# An antibody Fv against Boletus edulis lectin

The target, Boletus edulis lectin: TYSITLRVFQRNPGRGFFSIVEKTVFHYANGGTWSEAKGTHTLTMGGSGTSGVLRFMSDKGELITVAVGVHNYKRWCDVVTGLKPEETALVINPQYYNNGPRAYTREKQLAEYNVTSVVGTRFEVKYTVVEGNNLEANVIFS

The starting Fv (H: marks heavy and L: light residues, numbered sequentially along each chain): VH: QITLKESGPTLVKPTQTLTLTCTVSGFSLTEYDVNWIRQPPGKALEWLGVINWDDDKGYNAAFMSRLTITKDNSKNQVVLTMNNMDPVDTATYYCAREDNNDLKDLLDYWGQGTLVTVSS VL: DIQMTQSPSSLSASVGDRVTITCKASQDINNNLAWYQQKPGKAPKLLIYDATNRYTGVPDRFSGSGYGTDFTFTISSLQPEDIATYFCQQKDKHPWTFGQGTKLEIK

A model of the two together, with the target as the first chain:
């Protein structure tokens, strides 16, 4: 059993304010769900092998995804930027599995990842609790 | 009826590789996890590792350089392989089912165990 | 790794006595603790999970309490069939770790 609690910080409003437009869970056994409280988002998972994706859209139309999960009992994360409208979380979440185009990223089991989009927005996912059943991470837009 | 049974050699020589098979019945390896745990004589249980419903594997770092867990869902078998055995590895080896339903993570059914002695 | 320290290491009591065994974790494990009974030559049997919940079929004389680092297992009225070694286990993070056990004997 695992949970990953995400705290979202938006530090550069000049690049647009991001809102969640889609939440997915993929490749799960019992207990694959997202919940929300007080500005945090928690993915609850029945065990290792599960992941979830949040798709964000800015008020200027920029689309990105944040992926988090557990693989071989270690957390992983990813950020995909520059998304077209048809590149939804529902399309992207499975791409981390079954030798899909993003499977290698899941297998790296990263505790942090950052990227700057072509329009200059910086995205960071960084776990602050990196092991145990109750994981925590910050998601920072700047 | 849920059962787990460990099988394999009971005596190995130092440096040899141990292979133990856990044969399960009454549940599916695609729905439940199987853990390997050992108990040296007169000592505490030591968790070795787990293989789960999704074929994810977790290992105790103290053993992970010489430990491999695999499974075959169709044969209802989970296999422990441990390289470079040493007399300190003498222990009773158990496989146990882990039930993660309702987020409980229970070791609810255990095999009877098999004593493995490592000596010349 | 999270160390689990039990006390006492052995205990002798009479039928009908209240028996208490403690378990201390080296760091906060919330309620992620289980208690097991192990009779000689047998596999462990799960008694208590999540620190306080009795597993299915476990008699109500067995109970657990605690949260964080300090946990207590109690047998309210000892029965002859309770001769065994009892131990705790943390399930907060891998590797899962076990207490060294408390050997319980009847006077």
């Amino acid at each position: 059993t695992y949970s990953i609690t995400l705290r979202v910080f938006q530090r550069n409003p000049g690049r647009g304010f991001f809102s969640i437009v889609e939440k997915t869970v993929f490749h799960y056994a019992n207990g694959g769900t997202w919940s929300e409280a007080k500005g945090t988002h928690t993915l609850t998972m029945g065990g290792s092998g599960t992941s979830g994706v949040l798709r964000f859209m800015s008020d200027k139309g920029e689309l990105i995804t944040v992926a988090v999960g557990v693989h071989n009992y270690k957390r992983w994360c990813d950020v995909v930027t520059g998304l077209k409208p048809e590149e939804t979380a529902l399309v992207i979440n499975p791409q981390y599995y079954n030798n899909g185009p993003r499977a290698y990223t899941r297998e790296k089991q990263l505790a942090e990842y950052n990227v700057t989009s072509v329009v200059g927005t910086r995205f960071e996912v960084k776990y602050t609790v990196v092991e145990g059943n109750n994981l925590e991470a910050n998601v920072i837009f700047s | 009826q849920i059962t787990l049974k460990e099988s394999g050699p009971t005596l190995v020589k130092p440096t040899q590789t141990l292979t133990l098979t856990c044969t399960v019945s009454g549940f599916s390896l695609t729905e439940y996890d199987v853990n390997w745990i050992r108990q040296p004589p007169g000592k505490a249980l030591e968790w070795l590792g787990v293989i789960n419903w999704d074929d994810d594997k977790g290992y105790n770092a103290a053993f992970m350089s010489r430990l491999t867990i695999t499974k075959d869902n169709s044969k209802n078998q989970v296999v422990l392989t441990m390289n470079n055995m040493d007399p300190v590895d003498t222990a009773t080896y158990y496989c146990a089912r882990e039930d993660n339903n309702d987020l409980k993570d229970l070791l609810d059914y255990w095999g009877q165990g098999t004593l493995v002695t490592v000596s010349s | 790794d999270i160390q689990m320290t039990q006390s006492p290491s052995s205990l002798s009591a009479s039928v009908g006595d209240r028996v208490t065994i403690t378990c201390k974790a080296s760091q906060d494990i919330n309620n992620n603790l289980a208690w097991y009974q192990q009779k000689p030559g047998k596999a462990p049997k799960l008694l208590i999970y999540d620190a306080t919940n009795r597993y299915t079929g476990v008699p109500d004389r067995f109970s657990g309490s605690g949260y964080g680092t300090d946990f207590t297992f109690t047998i309210s009225s000892l029965q002859p069939e309770d001769i065994a070694t009892y131990f705790c286990q943390q399930k907060d993070k891998h590797p899962w770790t076990f207490g060294q056990g408390t050997k319980l004997e009847i006077k």

All structures and outcomes here are computed predictions, and none has been confirmed by experiment.

## The heavy-chain loops and CDR-L3

H:D33 in CDR-H1 only grazes target Y73, and H:L103 in CDR-H3 rests on target T1 and T44. Would you class H:D33->E + H:L103->F as affinity-enhancing, affinity-reducing or neutral?

It is predicted to be slightly affinity-enhancing and becomes the incumbent, the design on which the next step builds. The longer glutamate hydrogen-bonds to target Y73, while phenylalanine extends the packing to target M45 and G46. Extra reach plausibly helps, though this step cannot separate the two mutations.

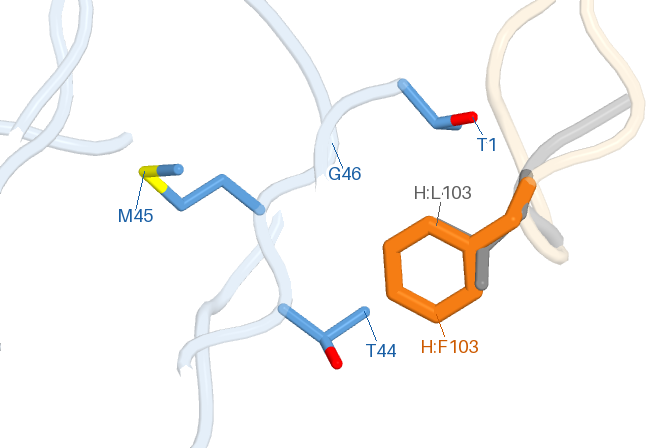
H:L103->F beside target T1, T44, M45 and G46, with the old side chain gray, the new one orange and target residues blue. Throughout, dashed lines are the polar contacts of just the one model drawn; only those that persist from model to model count as bonds in the text.

H:D55 in CDR-H2 brushes target N72, and L:K93 in CDR-L3 lies against target G132. By your best estimate, does H:D55->Q + L:K93->Y strengthen, weaken or preserve binding?

It weakens binding greatly, by the computed estimate, and is dropped. The tyrosine covers target E131 and G132, but the glutamine finds no lasting partner. Despite some new contacts elsewhere, H:D54 loses its hydrogen bond to target H27 and H:F103 leaves target M45 and G46, which may account for the decline.

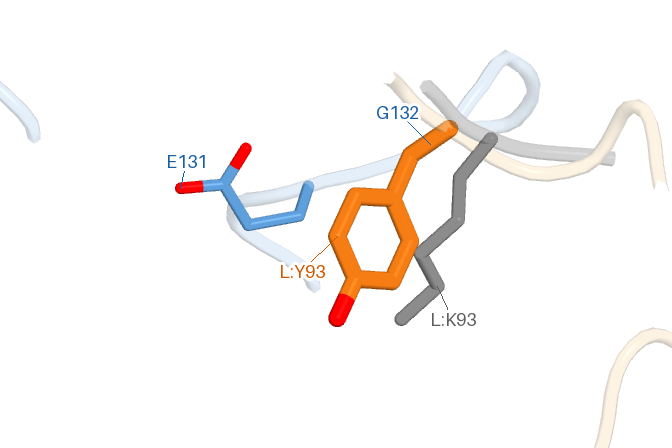
L:K93->Y beside target E131 and G132.

H:L107 has no stable target contact, L:K91 hydrogen-bonds through its backbone to target N133, and L:K93 touches target G132. What do you predict H:L107->I + L:K91->L + L:K93->Y does to complex formation?

Complex formation is predicted to be strongly disfavoured, so the incumbent stays. The variant cannot be placed reliably on the target, leaving no contacts to show which mutation is responsible.

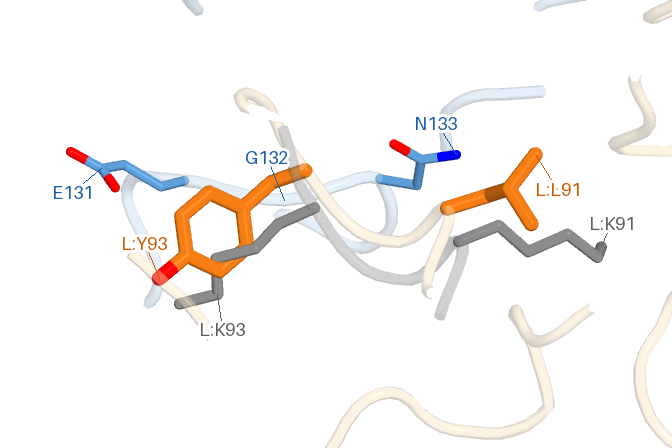
L:K91->L + L:K93->Y with target E131, G132 and N133.

## CDR-H2 and CDR-H3

H:D54 sits against target H27 and hydrogen-bonds to it. Does H:D54->Y disrupt association with the target?

No, predicted association is about the same, and the incumbent is kept. Tyrosine contacts target H27 and G49 and hydrogen-bonds to the backbone of target H27, Y28 and A29, apparently an even trade.

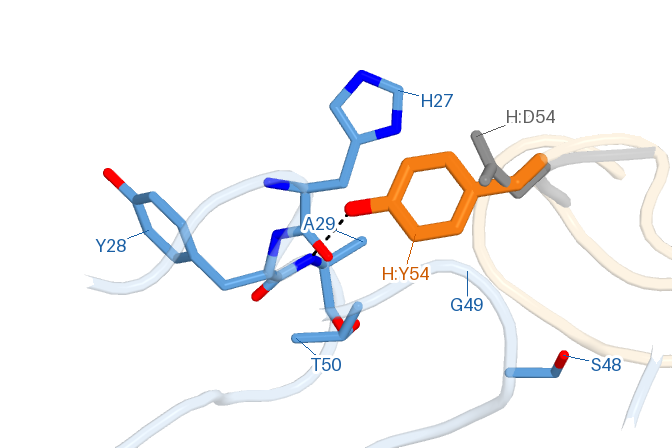
H:D54->Y among target H27, Y28, A29 and G49.

H:N52 hydrogen-bonds to the backbone of target S48 and to target Y73, against which it also packs. Is H:N52->Q affinity-enhancing, affinity-reducing or neutral?

It is predicted to be sharply affinity-reducing and is discarded. No dependable binding arrangement emerges. Glutamine offers the same amide one carbon farther out, so this site probably demands a precise length.

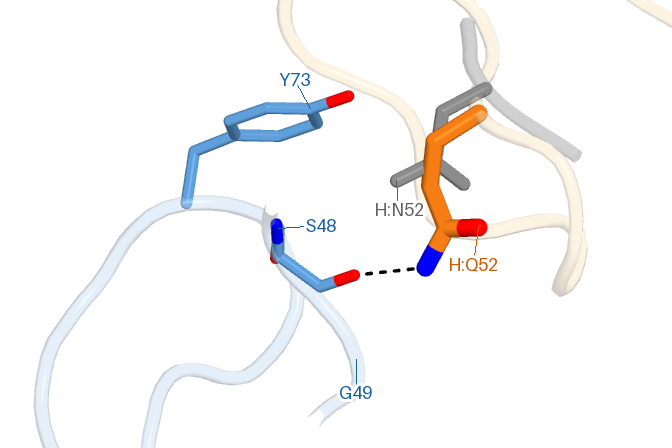
H:N52->Q with target S48, G49 and Y73.

H:F103 spreads across target T1, T44, M45 and G46. Would you estimate that H:F103->G strengthens, weakens or preserves binding?

It weakens binding, as modelled, and phenylalanine stays. Glycine scarcely reaches target T1, and the hydrogen bonds from H:D54 to target H27 and from L:K91 to target N133 disappear. The likely cost is lost packing, perhaps compounded by a more flexible loop.

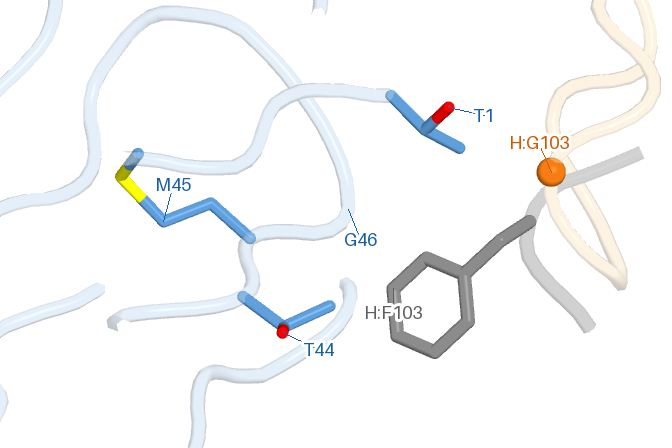
H:F103->G beside target T1, T44, M45 and G46.

H:G58 skims target Y73, H:N101 skims target N30, and L:N53 in CDR-L2 has no regular contact. What outcome do you predict for complex formation with H:G58->D + H:N101->Q + L:N53->S?

The mutations are predicted to leave it essentially unaffected and are not kept. The aspartate now leans on target Y73, with no evident net gain, while the other two positions stay peripheral.

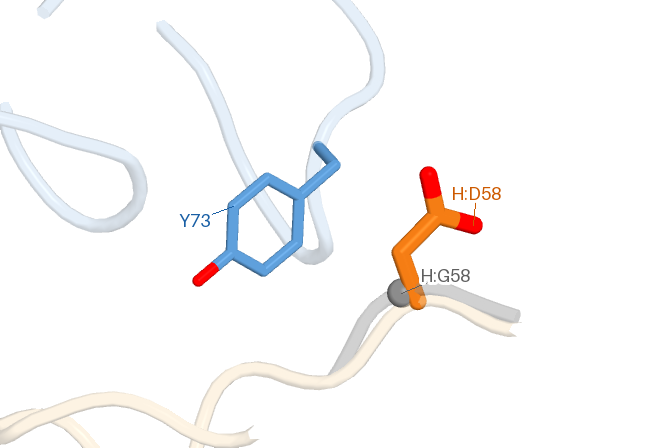
H:G58->D next to target Y73.

H:D105 packs against target T1, hydrogen-bonding to both its backbone and side chain. Does H:D105->S disrupt association?

No, association is predicted to be largely unaffected, and the incumbent stands. Serine keeps both hydrogen bonds without the packing. H:N100 gains bonds to target T1 and G46, while H:E33 and H:N52 each lose a contact with target Y73. The negative charge therefore seems dispensable here.

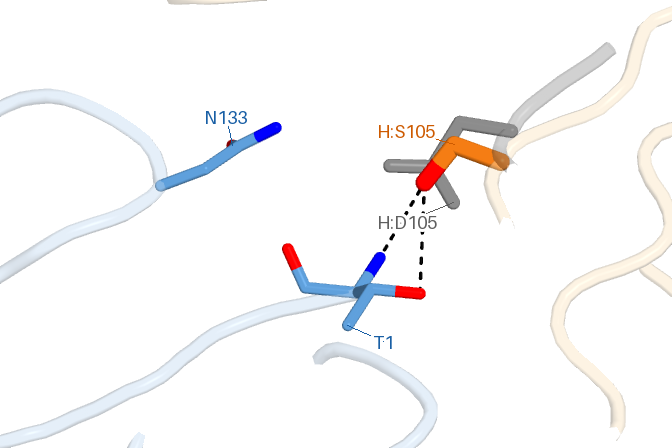
H:D105->S with target T1 and N133.

## Around target Y73 and T1

H:D56 hydrogen-bonds to target S48, G49 and N72 and also touches target H71 and Y73. H:D105 holds target T1, and L:H94 lies on target Y73. How would you classify the effect of H:D56->A + H:D105->A + L:H94->W on affinity?

It is strongly affinity-reducing in the prediction and is rejected. The Fv has no trustworthy placement. Alanine cannot make the aspartates' side-chain hydrogen bonds, and tryptophan may crowd target Y73, but the blame cannot be apportioned.

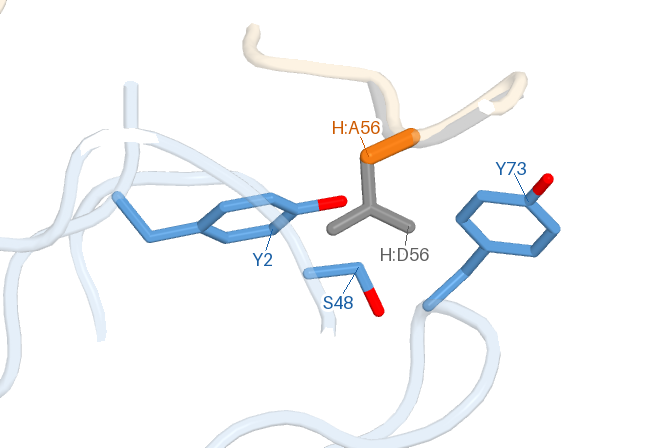
H:D56->A in an overlay of the two binders, with target Y2, S48 and Y73.

H:E33 hydrogen-bonds to target Y73, and H:F103 covers target T1 and T44 through G46. What is your best estimate for H:E33->F + H:F103->Q: stronger, weaker or preserved binding?

Weaker, by this prediction, so neither is kept. The Fv docks differently, with H:F33 on target Y104 and K108, and H:Q103 against target Y113 and bonded to the backbone of target N114. Exchanging polar and aromatic character at both positions probably spoils the match to the original site.

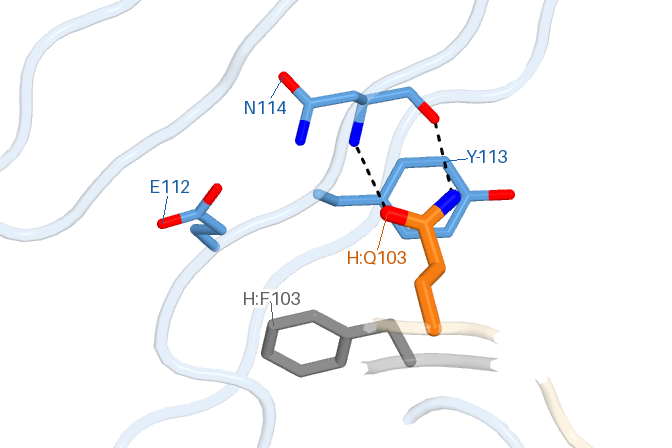
H:F103->Q in an overlay of the two binders, with target E112, Y113 and N114.

H:V50 in CDR-H2 nestles against target Y73. Can you predict how H:V50->Y affects complex formation?

Complex formation is predicted to be heavily disfavoured, and valine stays. The modelled placement becomes uncertain. A tyrosine ring is probably too large for the space that valine fills.

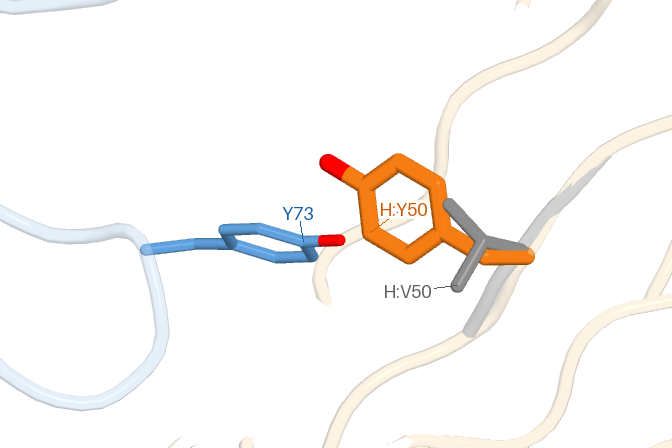
H:V50->Y in an overlay of the two binders, with target Y73.

H:D54 bonds to target H27, H:D105 bonds to target T1, and L:K93 meets target G132. Does H:D54->Y + H:D105->T + L:K93->L disrupt association?

Yes, predicted association is weakened, and the incumbent remains. Threonine keeps the bonds to target T1 and leucine touches target E131 and G132. However, H:Y54 now rests on target Y28 and Y97 without the hydrogen bonds it makes as a single mutation, and H:N52 stops packing against target Y73. A mutation tolerated alone may behave differently in company.

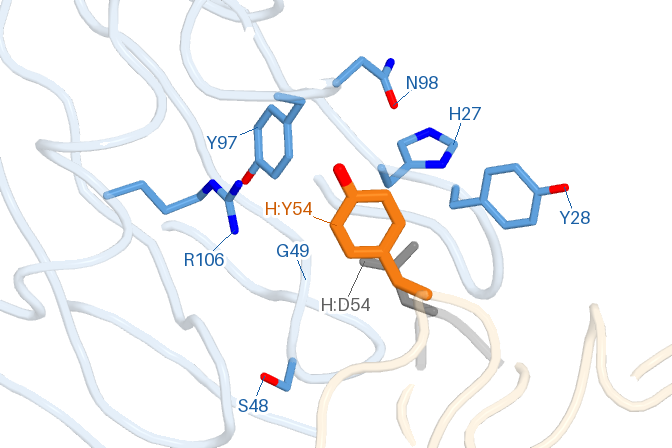
H:D54->Y among target H27, Y28, G49 and Y97.

## The light-chain loops and CDR-H3

L:N30 in CDR-L1 makes only glancing contact with target N134. Is L:N30->H best classed as affinity-enhancing, affinity-reducing or neutral?

It is predicted to be affinity-enhancing and gives the new incumbent. Histidine still only grazes target N134, so its own contacts do not explain the gain. The effect may be indirect, since H:N101 gains a hydrogen bond to target N30 and L:K93 reaches target E131.

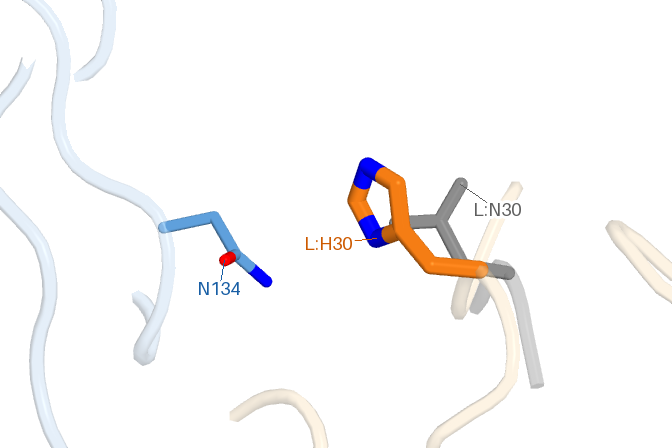
L:N30->H beside target N134.

H:D102 and H:L106 in CDR-H3 lack persistent target contacts, while L:K93 lies along target E131 and G132. Do you expect H:D102->H + H:L106->K + L:K93->Y to strengthen, weaken or preserve binding?

It strengthens binding slightly, by the computed estimate, and all three are carried forward. Tyrosine keeps the lysine's partners, and neither new heavy-chain residue engages the target. Added packing elsewhere may help: H:D54 on target G49, H:D56 on target H71 and H:F103 on target T33. L:Y93 also appears in two much poorer variants, so it earns no individual credit.

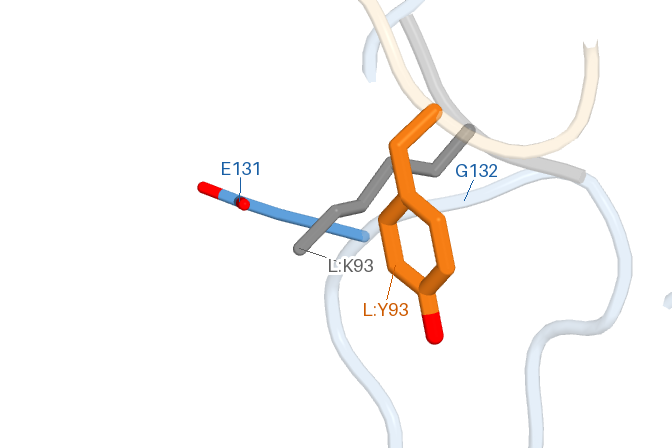
L:K93->Y against target E131 and G132.

H:N101 brushes target N30, and L:W96 in CDR-L3 has no settled contact. What is your prediction for complex formation with H:N101->L + L:W96->L?

The pair is predicted to leave it about unchanged and is not adopted. Neither leucine adds a contact. Shifts elsewhere seem to cancel: H:W53 gains a bond to the backbone of target Y28, for instance, while H:D54 loses its bond to target H27.

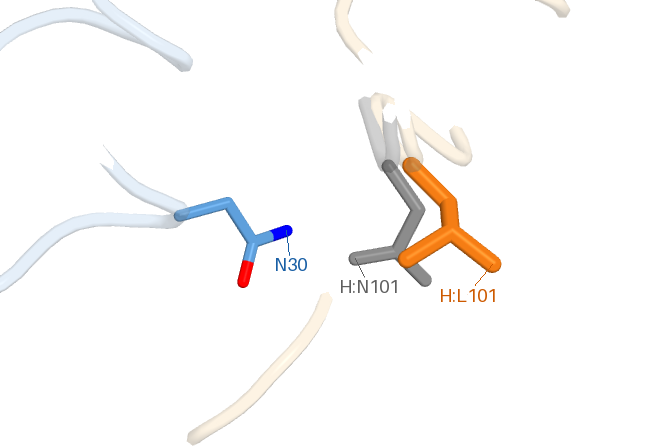
H:N101->L near target N30.

H:N101 thus remains at the fringe of target N30. Does H:N101->L alone disrupt association?

Yes, predicted association is slightly weakened, and asparagine stays. Leucine hardly touches target N30 either. H:F103 gains contact with target G32 and H:D56 loses its packing against target H71, but these shifts do not clearly explain the small decline.

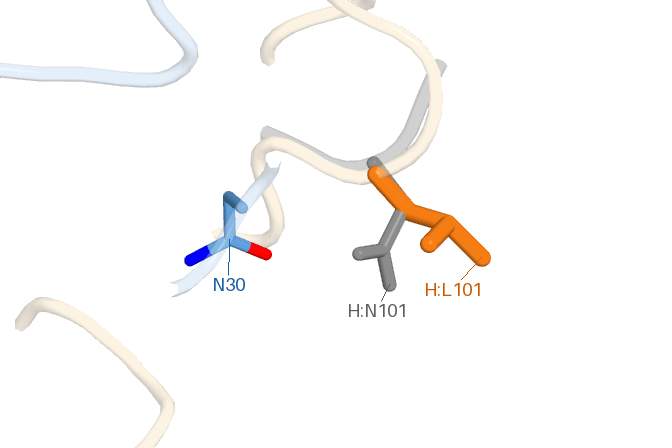
H:N101->L shown with target N30.

## The whole interface

The best design carries H:D33->E + H:D102->H + H:L103->F + H:L106->K + L:N30->H + L:K93->Y. It is predicted to bind far better than the starting Fv, with a confidently modelled interface.

Its sequence: VH: QITLKESGPTLVKPTQTLTLTCTVSGFSLTEYEVNWIRQPPGKALEWLGVINWDDDKGYNAAFMSRLTITKDNSKNQVVLTMNNMDPVDTATYYCAREDNNHFKDKLDYWGQGTLVTVSS VL: DIQMTQSPSSLSASVGDRVTITCKASQDIHNNLAWYQQKPGKAPKLLIYDATNRYTGVPDRFSGSGYGTDFTFTISSLQPEDIATYFCQQKDYHPWTFGQGTKLEIK

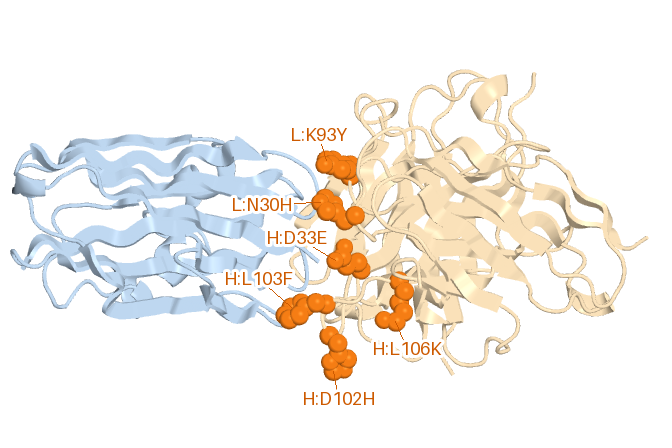
The final complex, with the target pale blue, the binder pale orange and side chains that differ from the start as orange spheres.

The predictions favor a closely fitted CDR-H2 around target S48, N72 and Y73: a compact hydrophobic side chain at H:V50 and a short amide at H:N52. H:D56 supplies a network of hydrogen bonds there, while H:E33 and L:H94 also meet target Y73, although no step tests these three singly.

In CDR-H3, they favor a broad aromatic at H:F103 over target T44 through G46, and a hydrogen-bonding residue at H:105 facing target T1, where aspartate and serine both serve. On the light chain they favor L:H30, which in the final model packs against and hydrogen-bonds to target N134, beside the backbone bonds from L:K91 and L:D92 to target N133.

The predictions argue against enlarging H:V50 or H:N52, removing the ring at H:F103, or changing several established contact residues at once.